An arginine, with its long aliphatic stem and charged tip, stands out from a helix of the target, a DUF2470 domain-containing protein from Actinomycetes. A second arginine lies one turn away, and the rest of the site takes in another helix, some strand residues and parts of loops. The binder is a 77-residue minibinder with two helices. Nobody has measured an affinity here: every structure and every outcome is a computed prediction.

Target sequence: MNDDHADDALLICRVLGGQPDAQRAVTHGLDSEAMHFTAWTGATSVEVSVPFDEPVHERPQLRLAVVRLHDRACDAAGLPRRAH

Starting binder sequence: MKEREQEQGSLEALLDEALDIAFDIAQEMERRVEERARAGGGTEAERRREREIVEEVQSAATSFLLAVTLAVLRRRE

A model of the two together, with the target as the first chain:
């Protein structure tokens, strides 16, 4: 299950995905342009797409793209970025 | 040998290899499903199920990427 990173997906959906009241979120895919999530507010779910800063065309760049997405979410939430 | 530094870099390299394998498996499954569909193999219901399985594998690989990337960051001191 995604318990260890559930807060991270939720943070991204809340502050970058326009779902400030979401209570749970999971990622279920990505493409070169965005990471895709499902977010829940109560019994209602919504599909959320959060774009990467730049299109990702190569797999070695995916980890960095995820780090950057999370850094953006921290900035938007007023939280310190994690060290890399 | 510099065991501690080598072990840290080796862990990250192993994780990168695991991510490559996961996405390679998903990509290969998708390729094979497409080839079967082009060749007219299977029923419509079977092809739909095959596409659903490919999507599930892709989803699992994406969840693994997120989990590994952020769990490694979380465990650093």

Each variant is made from the parent sequence, meaning the best design so far, and is compared with it.

The first mutation is L73H, near the end of binder helix 2, and predicted affinity is higher. The starting design cannot be placed on the target with any confidence, whereas the variant sets H73 against target V67. With no reliable earlier structure, it is hard to say why histidine is preferred to leucine. This variant becomes the parent sequence.

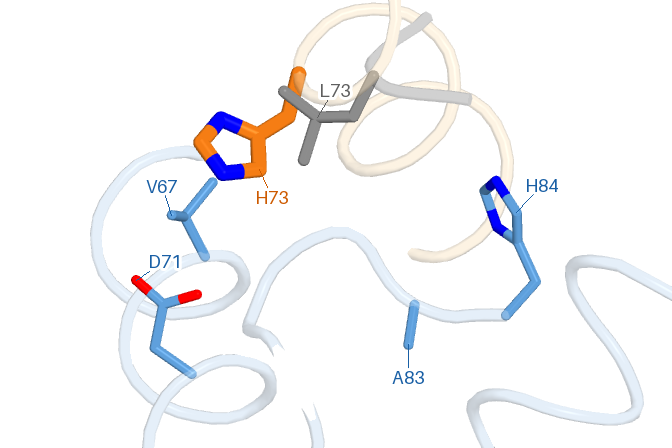
L73H with target V67, D71, A83 and H84, showing the old side chain in gray, the new one in orange and the target residues in blue. Throughout, dashed lines are the polar contacts of just the one model drawn; the text goes by what most predictions agree on, which may be fewer bonds.

L19I/E34D/S59A is predicted to stabilize the complex. On helix 1, I19 rests against target R63 as the leucine did, and position 34 makes no lasting target contact in either form. On helix 2, A59 still touches target H28 but gives up the serine's hydrogen bonds to the backbone of target T27 and H28. The contacts offer no clear reason for the gain, and no single mutation can take the credit. All three are carried forward.

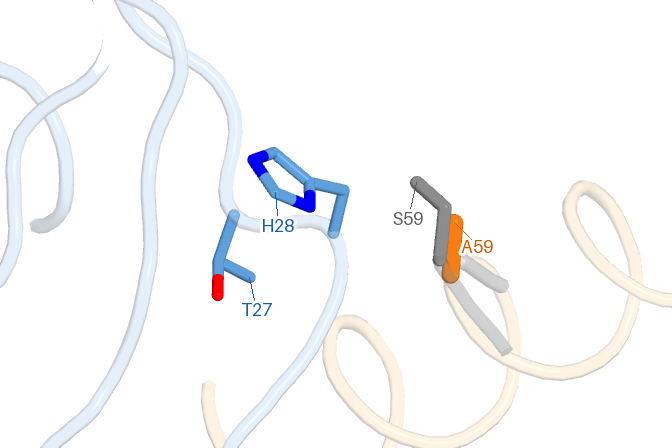
S59A beside target T27 and H28.

With D24E, on helix 1, predicted affinity is essentially unchanged. Binder D24 forms a salt bridge with target R59, while the longer glutamate only grazes that arginine. This particular ion pair seems to contribute little, and the parent sequence keeps D24.

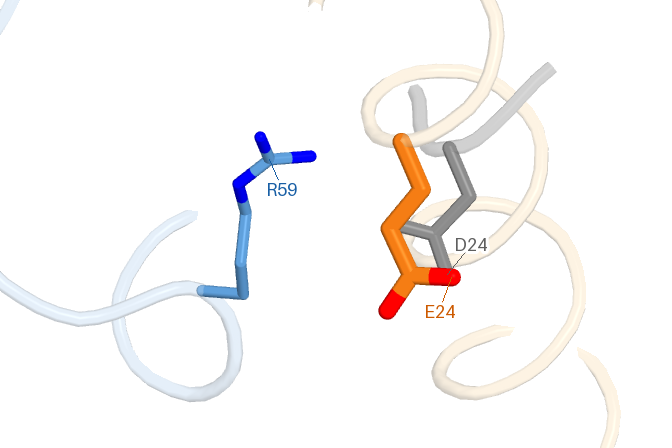
D24E and target R59.

F23Y makes no real difference to predicted stability. Both rings reach from helix 1 to lie against target R59 and L62, so the added hydroxyl appears to be accommodated without adding anything useful. Phenylalanine stays.

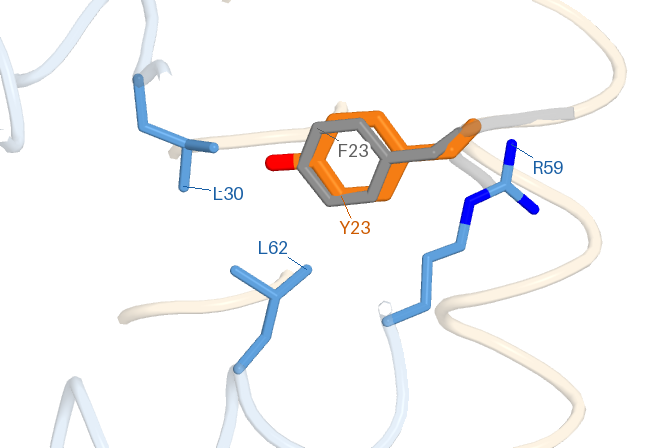
F23Y with target L30, R59 and L62.

R74L, late in helix 2, is predicted to destabilize the complex. The binder's arginine pairs with target D8; leucine loses that salt bridge and leans on target R82. The lost bridge need not be the cause, since placing a greasy side chain among charged groups may carry a cost of its own. The mutation is dropped.

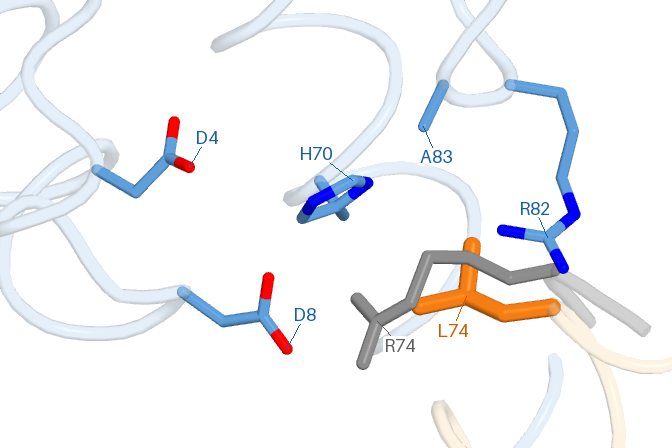
R74L among target D4, D8, H70, R82 and A83.

For A67S, on helix 2, predicted affinity stays level. The alanine has no persistent partner in the parent sequence, and the serine meets target H5, but binder S63 loses its hydrogen bond to the backbone of target T27. The gain and loss may offset each other, and A67 is retained.

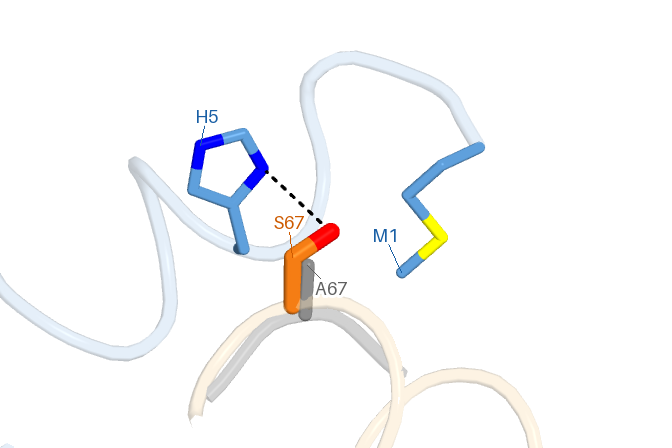
A67S near target M1 and H5.

E77R reverses the charge of the binder's last residue and leaves predicted stability much as it was. The glutamate, in the tail beyond helix 2, has no regular contact with the target, while the arginine lies against target R82. Contact between like-charged side chains at a chain end probably offers little, and the parent sequence is unchanged.

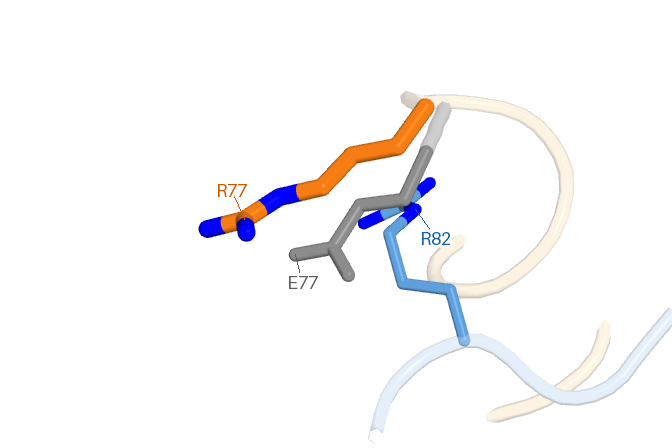
E77R and target R82.

With L15V, on helix 1, predicted affinity is higher. The leucine only brushes target R63, but the smaller valine packs against it, and over on helix 2, binder T62 gains contact with target H28. A shorter side chain making better contact suggests that the binder settles a little differently onto the site. V15 joins the parent sequence.

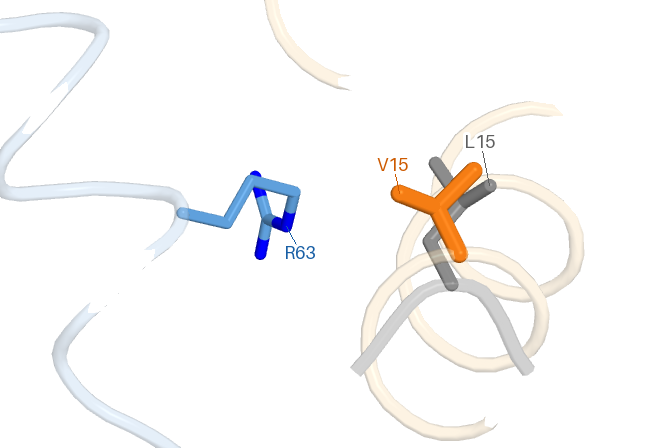
L15V beside target R63.

R74Q has no appreciable effect on predicted affinity. Glutamine gives up the salt bridge to target D8 and finds no stable replacement, so that bridge looks dispensable. The penalty for leucine here more likely reflects its hydrophobic character, given that a neutral polar residue is tolerated. R74 remains in place.

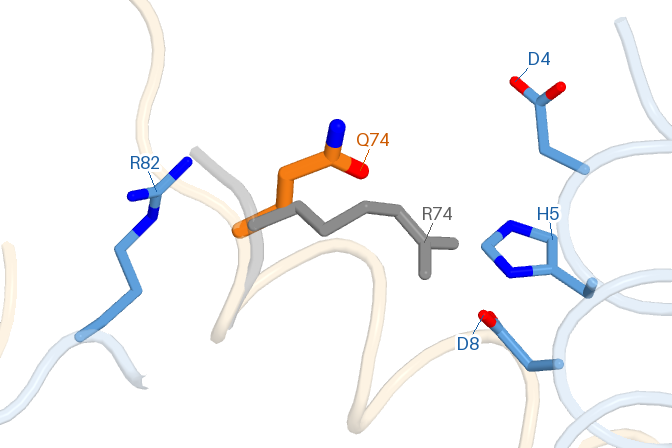
R74Q with target D4, H5, D8 and R82.

L66K, on helix 2, is predicted to destabilize the complex severely. In the parent sequence, L66 sits against target A9 and T27, spanning a helix and a strand. With lysine there, the binder no longer has a dependable position on the target. The likely reading is that this spot needs nonpolar bulk, which a flexible, charged side chain supplies poorly. Leucine is kept.

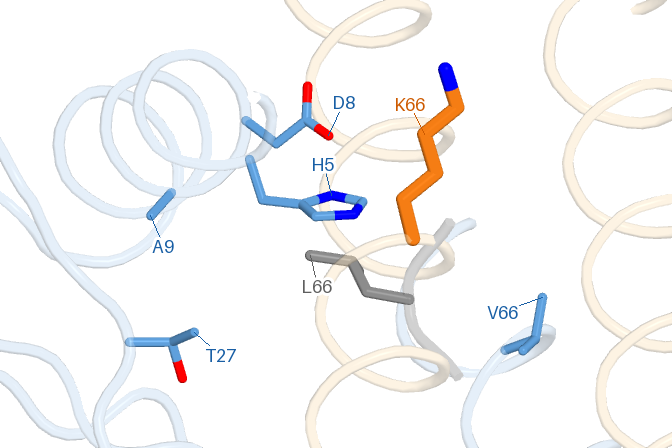
L66K among target H5, D8, A9, T27 and V66.

For I19F, predicted affinity is far lower. In the current parent sequence, I19 makes only glancing contact with target L62 and R63, and the phenylalanine presses on both. Binder F23 also gains target L30, and binder L66 gains target M35. However, binder D20 loses a backbone hydrogen bond to target R59, and binder L65 comes away from target L62 and V66. The large ring probably makes its contacts by shifting both binder helices out of a better fit, and it is not adopted.

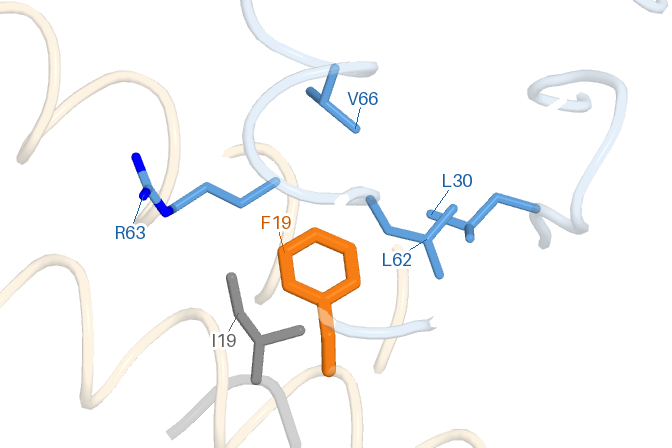
I19F with target L30, L62, R63 and V66.

F23L lowers predicted affinity. In the parent sequence, F23 covers target R59 and L62 and has a backbone hydrogen bond to R59; leucine keeps only the packing against R59. Binder L65 trades target V66 for L30, and both the salt bridge from binder E12 to target R63 and the hydrogen bond from binder H73 to target D71 disappear. Leucine may be too small to replace the ring, so F23 stays.

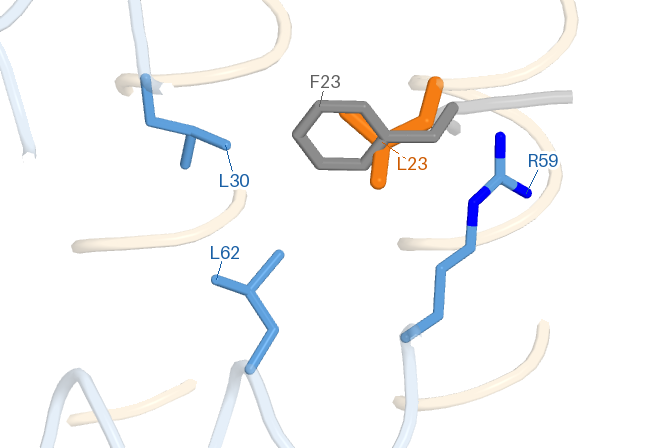
F23L beside target L30, R59 and L62.

With L66A, predicted affinity falls sharply. Trimming the side chain removes the atoms that reach toward target A9 and T27, and the binder can no longer be docked reliably. Because alanine introduces no charge, the result suggests that the leucine's packing itself matters. The parent sequence retains L66.

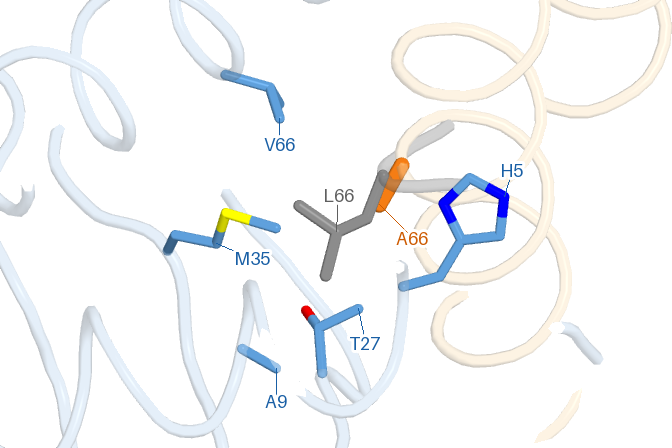
L66A among target H5, A9, T27, M35 and V66.

F23M is predicted to destabilize the complex. Like leucine, methionine touches target R59 but loses target L62 and the backbone hydrogen bond. Binder E12 loses its salt bridge to target R63, binder V15 leaves that same arginine, and binder L65 leaves target V66. Since tyrosine is tolerated and neither aliphatic residue is, the position appears to want an aromatic ring. The variant is set aside.

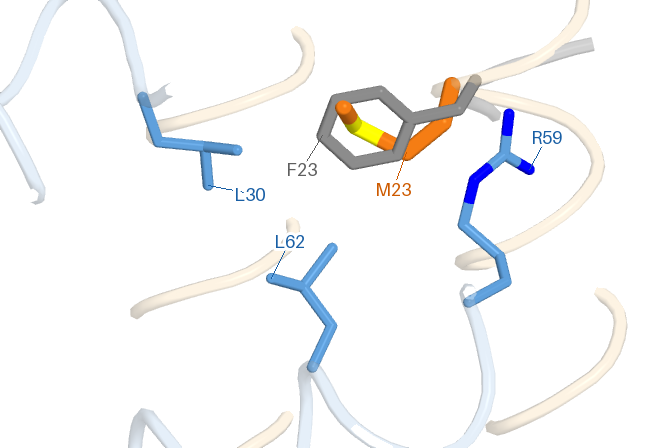
F23M with target L30, R59 and L62.

D16R, on helix 1, gives lower predicted affinity. The aspartate both packs against target R63 and forms a salt bridge with it, whereas arginine brings a positive charge close to it. Binder E12 and V15 lose their hold on that residue too, consistent with repulsion disturbing the whole cluster. D16 is kept.

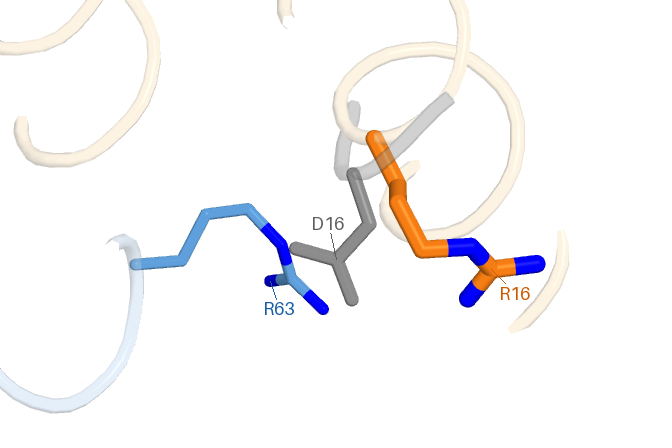
D16R and target R63.

E12D, one turn earlier on helix 1, is predicted to stabilize the complex. Either acid packs against target R63 and pairs with its charge. Elsewhere, binder I19 now sits properly against target L62, though binder R76 comes near the like charge of target R63. The shorter aspartate may hold the same salt bridge with less loss of flexibility, but the contacts alone do not settle this. D12 enters the parent sequence.

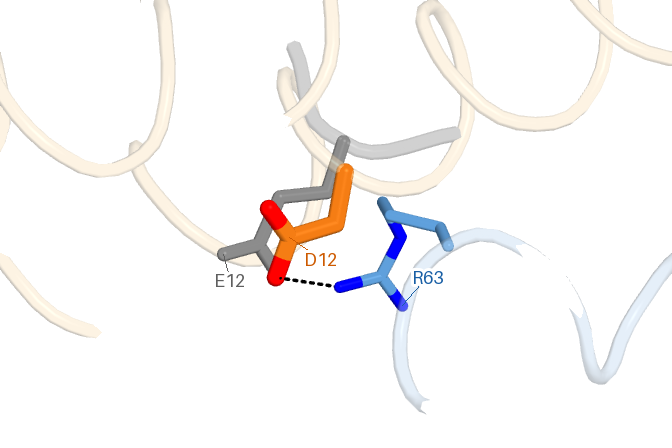
E12D beside target R63.

For D12E/D16S/D20L, predicted affinity is much lower. At target R63, binder E12 keeps the packing without the salt bridge, and S16 offers a hydrogen bond in place of an ion pair. Binder L20 lies on target R59 and P60, losing the aspartate's salt bridge and backbone hydrogen bond to R59. Binder V15, I19 and T62 also lose packing, while binder Q27 meets target R59 and binder R74 moves against the like-charged target R82. Weaker charge pairing along helix 1 is a plausible cause, although the loss cannot be assigned to one mutation. None is carried forward.

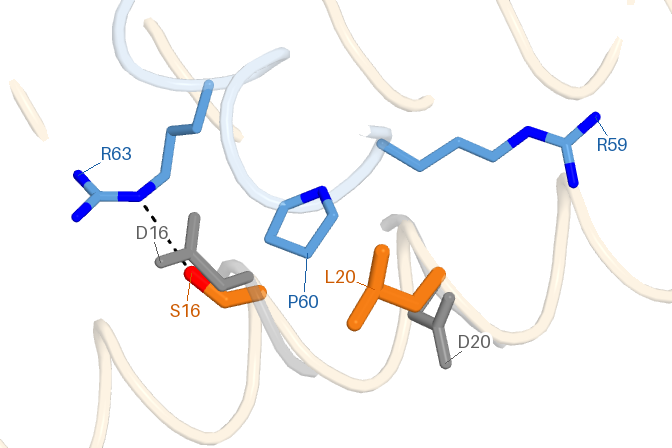
D20L and D16S with target R59, P60 and R63.

A60I, on helix 2, leaves predicted affinity about the same. Neither side chain makes a sustained contact with the target, which probably explains the tolerance, even though binder I19 slips off target L62. The parent sequence keeps A60.

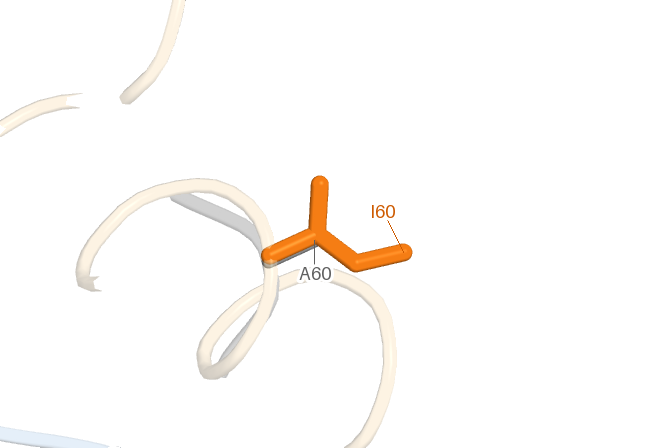
A60I, with no target residue near enough to be drawn.

The best design is therefore the one produced by E12D. It carries E12D/L15V/L19I/E34D/S59A/L73H relative to the start, its predicted affinity is far higher, and its interface is modelled with confidence.

Final binder sequence: MKEREQEQGSLDALVDEAIDIAFDIAQEMERRVDERARAGGGTEAERRREREIVEEVQAAATSFLLAVTLAVHRRRE

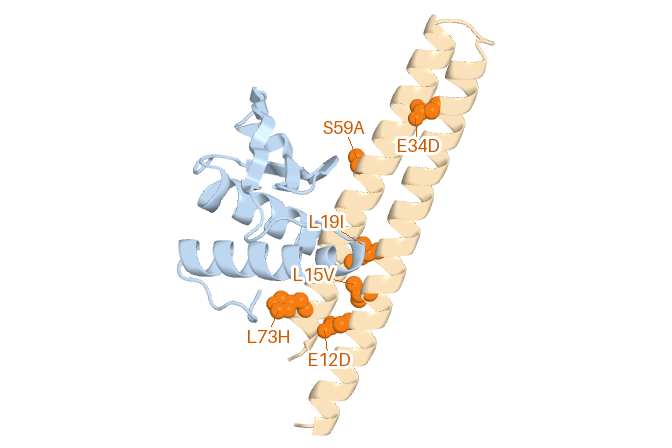
The final complex, with the target in pale blue, the binder in pale orange and the side chains that differ from the start as orange spheres.

The predictions favor a binder that meets the target's R59 and R63 with an acidic stripe running beside nonpolar packing. On helix 1, D12 and D16 pair with target R63, and D20 and D24 with target R59, although the bridge from D24 seems expendable. Aspartate is preferred to glutamate at position 12. Alongside, binder positions 15 and 19 suit compact branched residues, valine and isoleucine, while position 23 favors an aromatic ring that spans target R59 and L62.

On helix 2, the predictions favor leucine at position 66, against target A9 and T27, and histidine over leucine at 73, against target V67. Binder T62 and S63 meet the target's strand, and binder L65, T69 and L70 gather around target V66, but their preferences are untested. Binder positions 60, 67 and 77 tolerate the mutations tried, and 74 accepts arginine or glutamine. The changes predicted to weaken binding, and so the ones to avoid, are a charged or very small residue at 66, a bulky ring at 19, an aliphatic residue at 23, leucine at 74, a positive charge at 16, and stripping several acids from the stripe at once.